Walking Through a Minibinder Interface on a DUF3277 Family Protein

The site examined here asks a binder to solve three chemical problems at once. Part of it is greasy: Phe15 on a helix, Val36 and Leu59 on strands, and Val33 and Phe68 on loops all offer nonpolar surface. Charge is scattered around that surface, with Arg29 and Lys32 positive and Asp19 and Asp34 negative. Beside it runs a serine-rich loop, Ser63 to Ser66, whose small polar side chains may seek hydrogen-bond partners. A good binder has to bury the first, balance the second and satisfy the third.

The target is a DUF3277 family protein from Ammoniphilus, and the binder is a minibinder of 88 residues. Structures and outcomes alike are computed, not measured: each verdict on binding is a prediction that rests on a modelled interface, and whether any design really binds is unknown.

Target sequence: MQLKDKSLNGVVQTFTLVDSTLTQQGFKRCGKVDAVTYQLNIQDSATQSMYTLIIPTRLESSSSSSPFMVRIGKPLLKKDGRTHKLKPSLKIPESILSAVQSKIAEIADYLQVQK
Starting binder sequence: NKHIVRFVIELKDAKETLIGFGKEFPEYAKDVKQILAEPGLSDFEYAMNFLYLLLQLLRKRLPGYDVDIYFEVDGDKVNVTIVAVKKN

In silico complex, binder last:
């Protein structure tokens, strides 16, 4: 499920700032060296479901001598850590969606203030 | 064809690995010097800069392949997987 996000998608910032901001928020790193993916697990105790907030990045390559700039892609929310056969109509509790959208806005505000 | 290479970088060795890369491949010596001149880089950042330069090298030397480098951080180590797939 892709989240509605106008404040974080498309942000370009240094890798150092993006990496430090997201890891301070508890995100874990993985993926390709030129397309680092940040993942945060969110558990809904009411249903015992596990959600994963995924923030993809890719290298913003305008120069090979400055590999430190990254572009943030569109955040994704997955249920139970599985994406291989994701169903587009998965229902997400409103409380989870609200918390995720609030977290995204907080990250975006921080990254844009640090120009 | 598909080729896969795996290795591990210990985070404590990442800076020296990057330095060694610049010595082995002089065409990247300037890039390595720029990275080393930046204050406050973490061991992970040294590892990622090394892997990025390695990716550039491999893509340049293997133009007939789609080359990707994957990583996973496991405590004080970075597990690296290089995948090279022949282009159609």
């Amino acid at each position: 499920m892709q989240l509605k996000d106008k404040s974080l998608n498309g942000v370009v910032q240094t890798f150092t700032l993006v990496d430090s901001t997201l890891t301070q928020q508890g995100f874990k790193r993985c993926g390709k060296v030129d397309a680092v993916t940040y993942q945060l697990n969110i558990q809904d105790s009411a249903t015992q479901s596990m959600y994963t907030l995924i923030i993809p990045t890719r290298l913003e390559s305008s120069s090979s001598s400055s590999p430190f700039m990254v572009r943030i892609g569109k955040p994704l929310l997955k249920k139970d850590g599985r994406t291989h056969k994701l169903k587009p109509s998965l229902k997400i509790p409103e409380s989870i969606l609200s918390a995720v959208q609030s977290k995204i806005a907080e990250i975006a505000d921080y990254l844009q203030v640090q120009k | 064809n598909k080729h896969i290479v795996r290795f591990v970088i210990e985070l404590k060795d990442a800076k020296e690995t990057l330095i060694g890369f610049g010595k082995e491949f002089p065409e990247y010596a300037k890039d390595v010097k720029q990275i080393l001149a930046e204050p406050g880089l973490s061991d992970f950042e040294y590892a990622m800069n090394f892997l990025y330069l390695l990716l550039q090298l491999l893509r340049k030397r293997l133009p007939g392949y789609d080359v990707d480098i994957y990583f996973e951080v496991d405590g004080d180590k970075v597990n690296v997987t290089i995948v090279a797939v022949k282009k159609n």

In the starting model, the binder uses two main elements. Its helix 3 sets Phe44, Met48, Leu51, Tyr52 and Leu55 against the target's nonpolar surface, while Glu45 hydrogen-bonds to Thr16 and Arg59 forms a salt bridge with Asp34. Its strand 2 runs along target residues 29 to 33: Ile69 and Phe71 make backbone hydrogen bonds with Val33 and Gly31, and Asp68 pairs with Lys32. This design is the first current lead.

The first candidate carries the swap Ile35→Thr, in binder helix 2. It ranks higher than the starting design, a plain predicted gain, and becomes the current lead. Ile35 only grazes the target's Phe68; Thr35 makes an equally light contact with Ser66. Nearby, binder Gln34 now hydrogen-bonds to Ser65, and Tyr52 rests against Asp34. A polar side chain probably suits the serine loop better than a greasy one, though the contact at position 35 itself is slight.

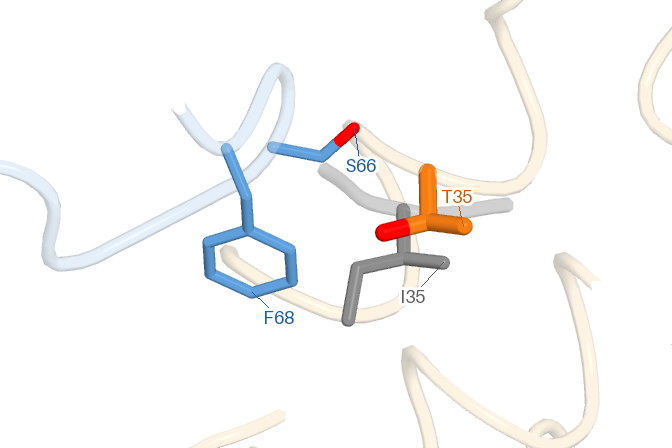
Close-up of Ile35→Thr with target residues Ser66 and Phe68; the old side chain is gray, the new one orange and the target blue. The close-ups each come from a single predicted structure, whose polar contacts are dashed; some don't hold up in repeat predictions, and the text doesn't count them.

The next candidate tries Asn49→Asp in helix 3. The swap is predicted to be harmless, with no clear change in rank, so the current lead stays. Asn49 lies against the target's Phe68, and Asp49 does the same. Tyr52 loses its contact with Asp34. The added negative charge appears to find neither a partner nor a serious clash here.

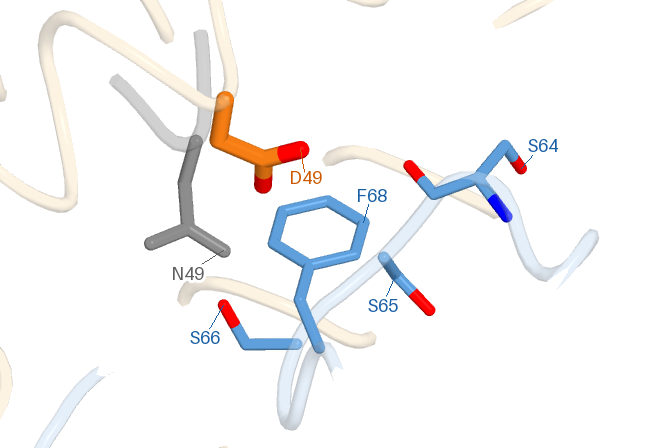
Close-up of Asn49→Asp with target residues Ser64, Ser65, Ser66 and Phe68.

Leu51→Ile comes next, also in helix 3. This candidate underperforms the current lead in silico, a plain predicted loss, and is set aside. Both side chains touch the target's Val33, but with Ile51 in place, binder Ile69 no longer rests on Val33 and Tyr52 leaves Asp34. Leu and Ile match in size and polarity, so the difference in their shape is the likelier cause.

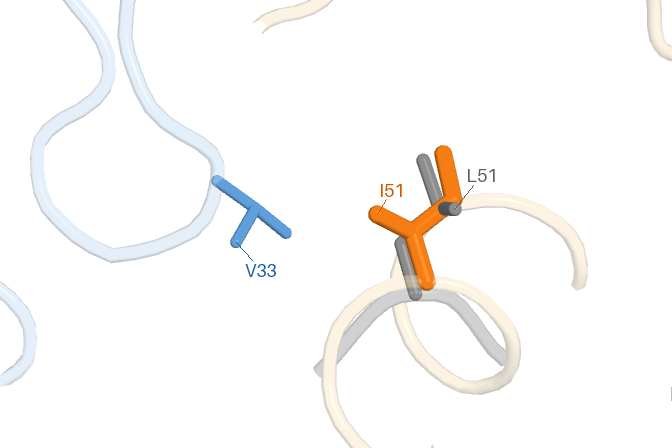
Close-up of Leu51→Ile with target residue Val33.

A double swap follows: Leu41→Glu, in the loop before helix 3, with Arg59→Lys, near that helix's end. Together they leave the predicted rank about where it was, and the current lead is kept. Leu41 only brushes Thr16, whereas Glu41 hydrogen-bonds to Ser66. Arg59 gives up its salt bridge with Asp34, and Lys59 finds no steady contact despite its matching charge. The gain and the loss may offset each other, but the pair cannot show what either does alone.

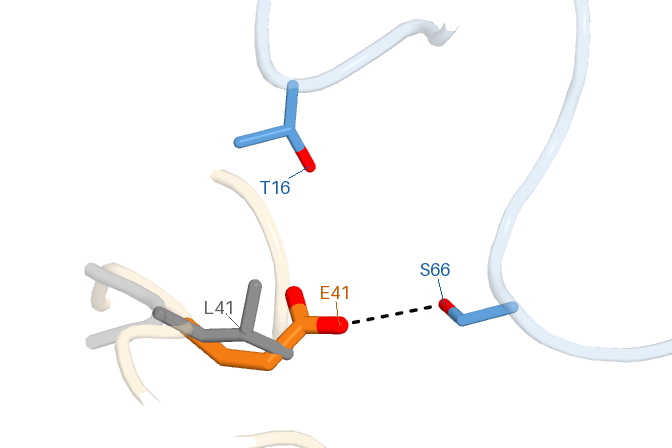
Close-up of Leu41→Glu with target residues Thr16 and Ser66.

His3→Tyr changes a residue in strand 1. It makes no clear difference to the prediction, and the lead does not change. Neither His3 nor Tyr3 has a steady contact with the target, so a new aromatic ring here probably has nothing to act on. Tyr52 does lose its touch on Asp34, as it does in the two candidates before this one, without visible cost here.

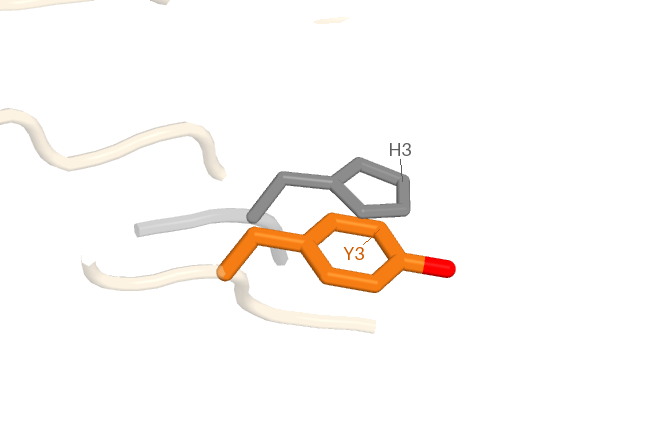
Close-up of His3→Tyr, with no target residue close enough to be drawn.

Arg59→Asp then reverses the charge at the end of helix 3. It too is predicted to be harmless, ranking level with the current lead, which stays. The salt bridge between Arg59 and the target's Asp34 disappears, and Asp59 has no steady contact. Two negative charges would repel if held close, so the lack of a penalty suggests that this edge is loose and that the salt bridge adds little to the prediction.

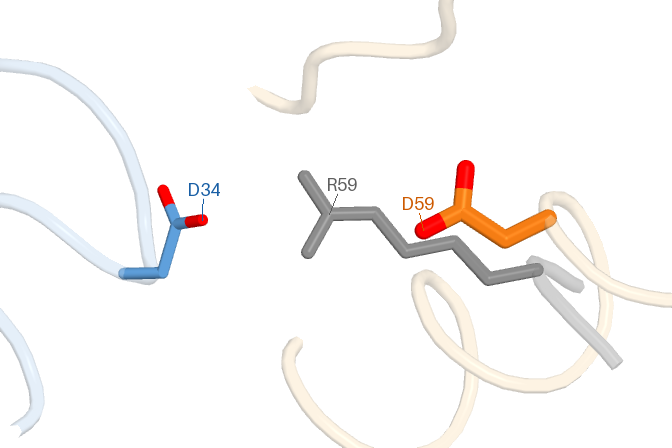
Close-up of Arg59→Asp with target residue Asp34.

Ile69→Trp places a large aromatic side chain in strand 2. The swap is predicted to destabilize the complex badly, a large loss, and the current lead stands. Ile69 both touches Val33 and joins it through a backbone hydrogen bond; Trp69 keeps the touch but loses the bond. Elsewhere, Leu55 leaves Val33 and Arg59 drops its salt bridge, while Asn49 gains a hydrogen bond to Ser66. Trp is probably too bulky for the strand to stay paired at this point.

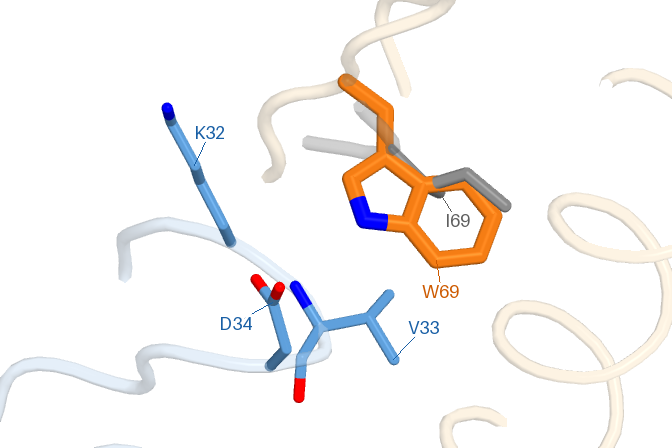
Close-up of Ile69→Trp with target residues Lys32, Val33 and Asp34.

Glu45→Ala trims a side chain in helix 3. The candidate ranks about level with the current lead, which is retained. Glu45 sits against Phe15 and Thr16 and hydrogen-bonds to Thr16; Ala45 merely grazes Phe15. Losing that much contact without a predicted loss suggests that the polar link to Thr16 is dispensable in this model.

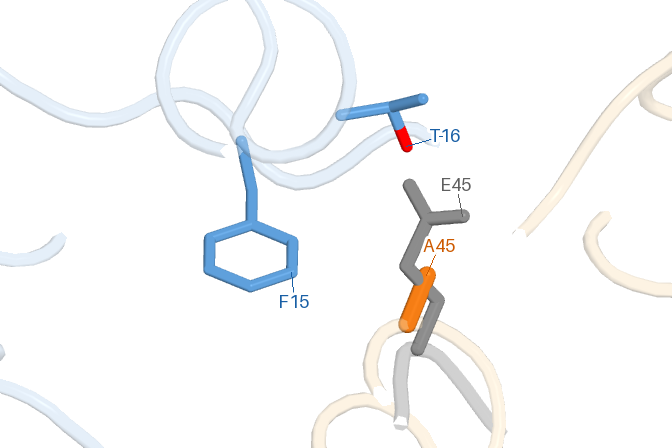
Close-up of Glu45→Ala with target residues Phe15 and Thr16.

The same position returns in a pair: Gln34→Leu in helix 2 with Glu45→Lys in helix 3. This candidate ranks lower, a plain predicted loss, and is not carried forward. Leu34 cannot replace Gln34's hydrogen bond to Ser65, and Lys45 keeps Phe15 but loses Thr16. Since removing Glu45's side chain costs nothing clear, the nonpolar residue beside the serine loop is a reasonable suspect, but the new positive charge at 45 may also contribute.

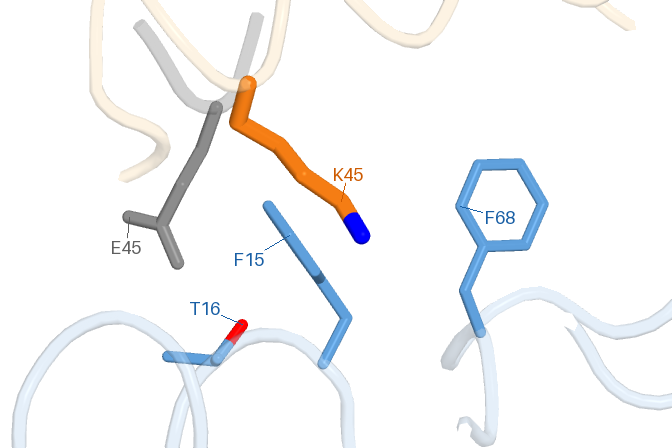
Close-up of Glu45→Lys with target residues Phe15, Thr16 and Phe68.

Asp68→Asn removes a negative charge from strand 2. The swap brings no clear predicted change, and the current lead holds. Asn68 still lies against Lys32 but gives up the salt bridge, while Gln34 gains a hydrogen bond to the backbone of Ser66. Asn is nearly the same size as Asp, which may be why the contact survives the loss of charge.

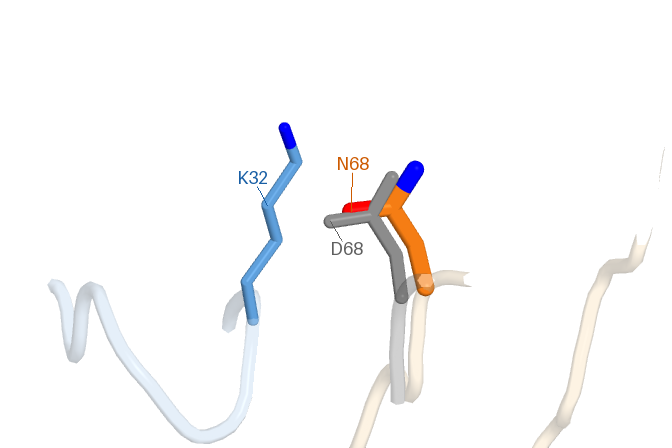
Close-up of Asp68→Asn with target residue Lys32.

Phe71→Ile replaces the aromatic ring at the centre of strand 2's contact. The outcome is neutral, and the current lead remains. Phe71 spreads over Arg29, Cys30, Gly31, Lys32, Val33 and Val36; Ile71 touches only Cys30, yet keeps the backbone hydrogen bond with Gly31. That retained pairing, along with a side chain that is still nonpolar, may make up for the lost area.

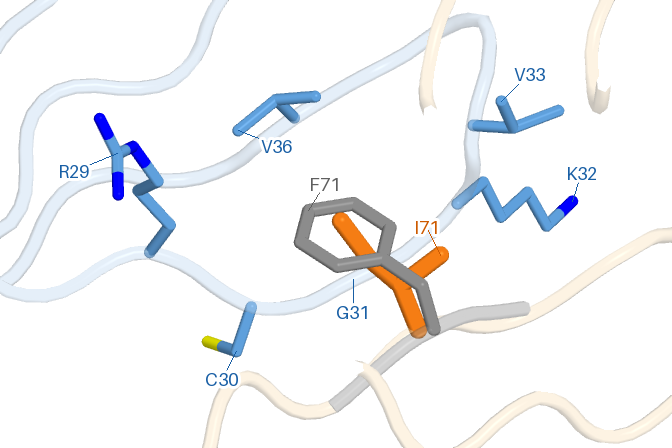
Close-up of Phe71→Ile with target residues Arg29, Cys30, Gly31, Lys32, Val33 and Val36.

Asn49→Phe and Gln56→Thr, both in helix 3, are tried together. The pair is predicted to be harmless but no better, so the current lead is unchanged. Phe49, like Asn49, rests on the target's Phe68; Gln56's faint touch on Ser64 vanishes with Thr56. An extra aromatic ring beside Phe68 might be expected to help, but no benefit shows in this pairing.

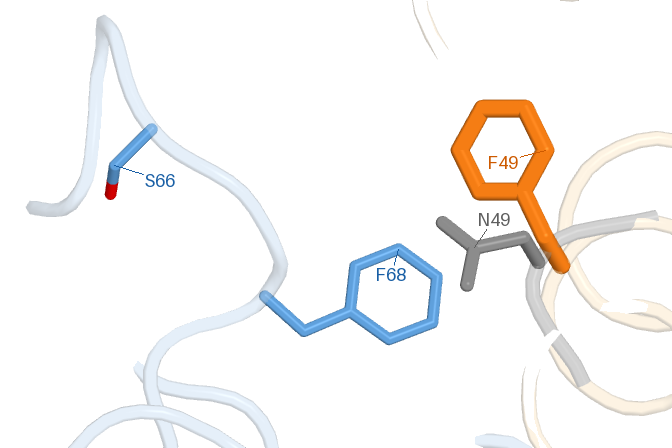
Close-up of Asn49→Phe with target residues Ser66 and Phe68.

Asn49→Ser puts a small polar residue at the same place. It outperforms the current lead in silico, a plain predicted gain, and becomes the new lead alongside Thr35. Ser49 still touches Phe68, just as Asn, Asp and Phe do, so its own contacts do not explain the result. The visible change is next door, where Thr35 now hydrogen-bonds to the backbone of Ser66; whether that accounts for the gain is uncertain.

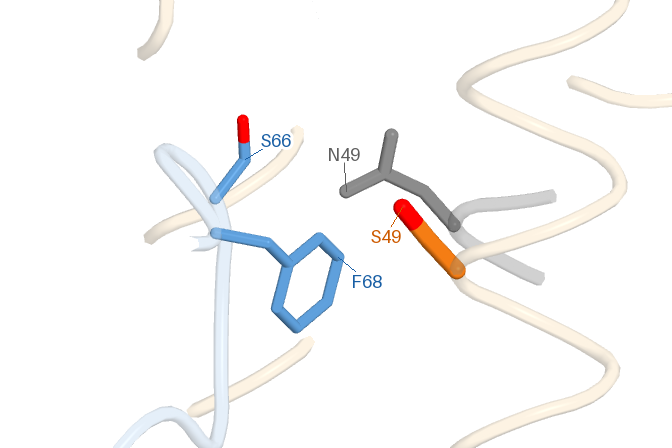
Close-up of Asn49→Ser with target residues Ser66 and Phe68.

Two strand 2 swaps arrive together: Phe71→Leu and Val73→Ser. The candidate ranks higher, another plain predicted gain, and both swaps enter the current lead. Leu71 covers less than Phe71 but holds Arg29, Cys30 and Val33 and keeps the backbone hydrogen bond with Gly31. Val73 only skims Arg29, whereas Ser73 rests against it, hydrogen-bonds to it and adds a backbone hydrogen bond. In helix 3, Met48 now reaches Phe68, though Thr35 loses its bond to Ser66. The fuller contact at 73 is a plausible source of the gain, but the two swaps are not separated.

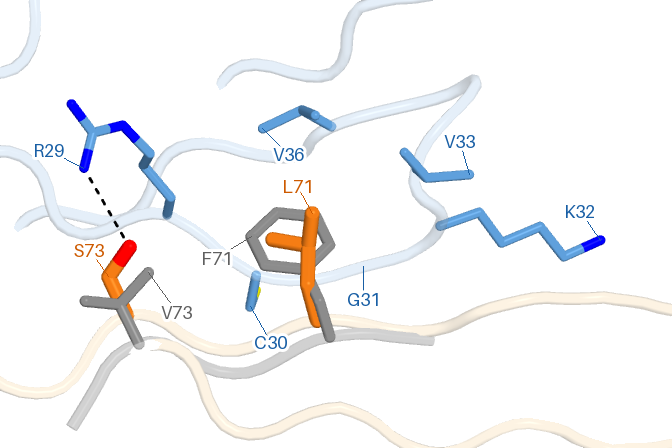
Close-up of Phe71→Leu and Val73→Ser with target residues Arg29, Cys30, Gly31, Lys32, Val33 and Val36.

Arg59→Glu revisits the end of helix 3. Its rank is about the same, and the current lead stays. In this lead Arg59 only skims Asp34, and Glu59 has no steady contact at all. As with Asp59, a reversed charge seems tolerable where the side chain is hardly engaged.

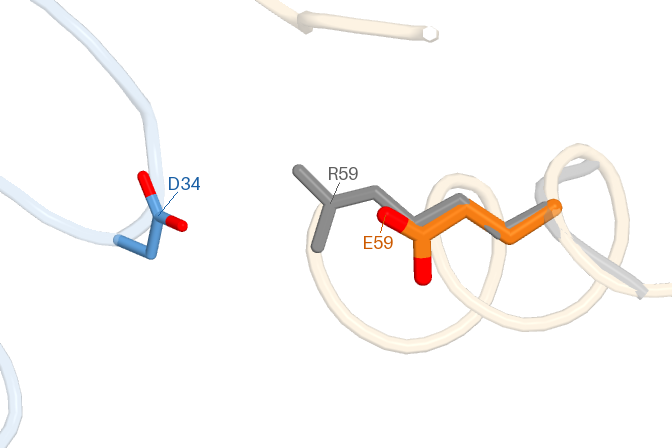
Close-up of Arg59→Glu with target residue Asp34.

Leu71→Pro tests the middle of strand 2. It is predicted to be strongly harmful, far below the current lead, which is kept. Pro71 touches only Val33 and loses the backbone hydrogen bond with Gly31. Ser73 also loses its backbone bond with Arg29. Proline has no backbone N–H to offer, and its rigid ring probably disrupts the pairing on both sides.

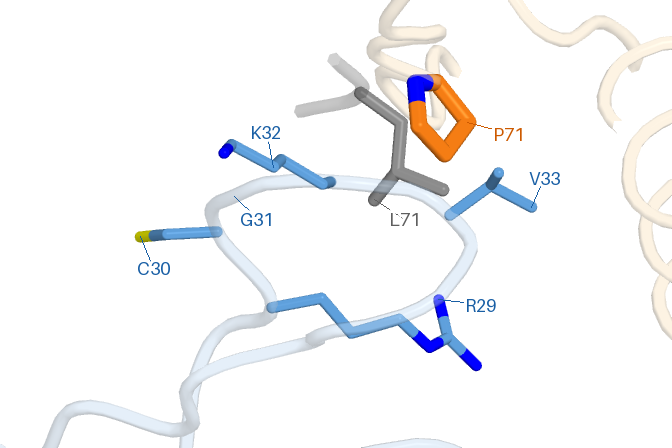
Close-up of Leu71→Pro with target residues Arg29, Cys30, Gly31, Lys32 and Val33.

Met48→Phe enlarges a nonpolar residue in helix 3. Its predicted standing matches the current lead's, so the lead does not change. Met48 touches Phe15 and Phe68; Phe48 touches both and adds Val33, Val36 and Leu59. Tyr52, however, leaves Asp34. The larger ring is clearly accommodated, but its wider contact earns no clear predicted gain.

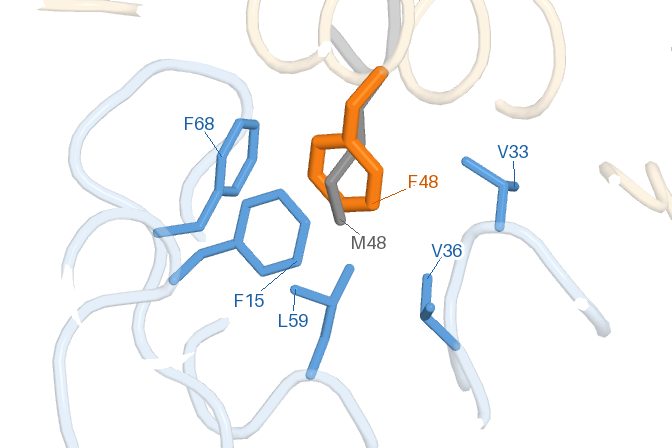
Close-up of Met48→Phe with target residues Phe15, Val33, Val36, Leu59 and Phe68.

Leu71→Gly strips the side chain from that same strand 2 position. The candidate ranks far lower than the current lead, a large predicted loss, and is dropped. Gly71 only grazes Gly31 and Val33, and the backbone hydrogen bond with Gly31 is gone. Met48 also leaves Phe68, while new contacts between helix 2 and the serine loop do not compensate. With no side chain to bury, the strand probably loses its hold here.

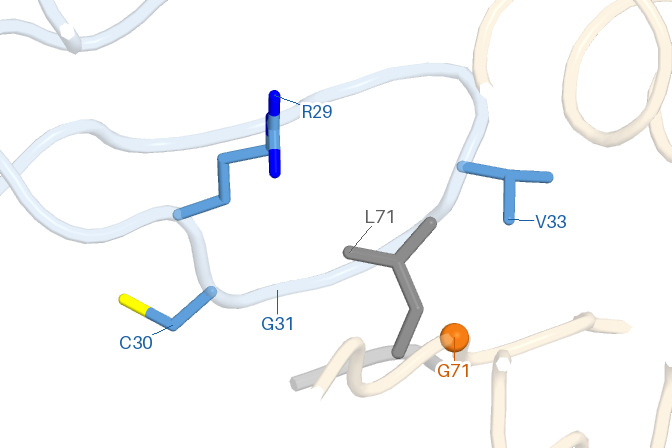
Close-up of Leu71→Gly with target residues Arg29, Cys30, Gly31 and Val33.

The best design overall is therefore the lead that carries Thr35, Ser49, Leu71 and Ser73. It is predicted to be far better than the starting design, and its modelled interface is a confident one.

Final binder sequence: NKHIVRFVIELKDAKETLIGFGKEFPEYAKDVKQTLAEPGLSDFEYAMSFLYLLLQLLRKRLPGYDVDIYLESDGDKVNVTIVAVKKN

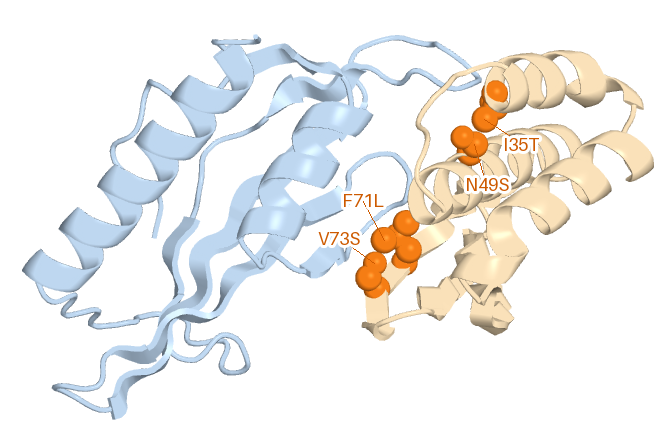
The whole final complex, with the target in pale blue, the binder in pale orange and the side chains that differ from the start as orange spheres.

What this target wants, as far as the predictions favor anything, is first a well-paired strand. Binder positions 69 and 71 carry that pairing opposite Val33 and Gly31. Position 69 favors Ile over bulky Trp. Position 71 needs a nonpolar side chain of real size: Phe, Ile and Leu all keep the pairing, while Pro and Gly lose it at a large predicted cost. Ser at 73 looks promising against Arg29, but its benefit is only known together with Leu71.

Helix 3 should keep its nonpolar face on Phe15, Val33 and Phe68. Leu is favored over Ile at 51, and Met or Phe serves equally at 48. Ser is favored at 49, for reasons the contacts leave open. Facing the serine loop, helix 2 does better with Thr than Ile at 35, and keeping Gln at 34 is prudent, since Leu there has been tried only alongside Lys45, in a candidate that ranks lower.

The charged edges appear more forgiving. Losing the salt bridge from 68 to Lys32, the one from 59 to Asp34 or the hydrogen bond from 45 to Thr16 brings no clear predicted penalty. The predictions therefore favor protecting strand pairing and well-fitted nonpolar contacts before polishing charges at the rim, and they warn that more contact area does not by itself mean a better predicted binder.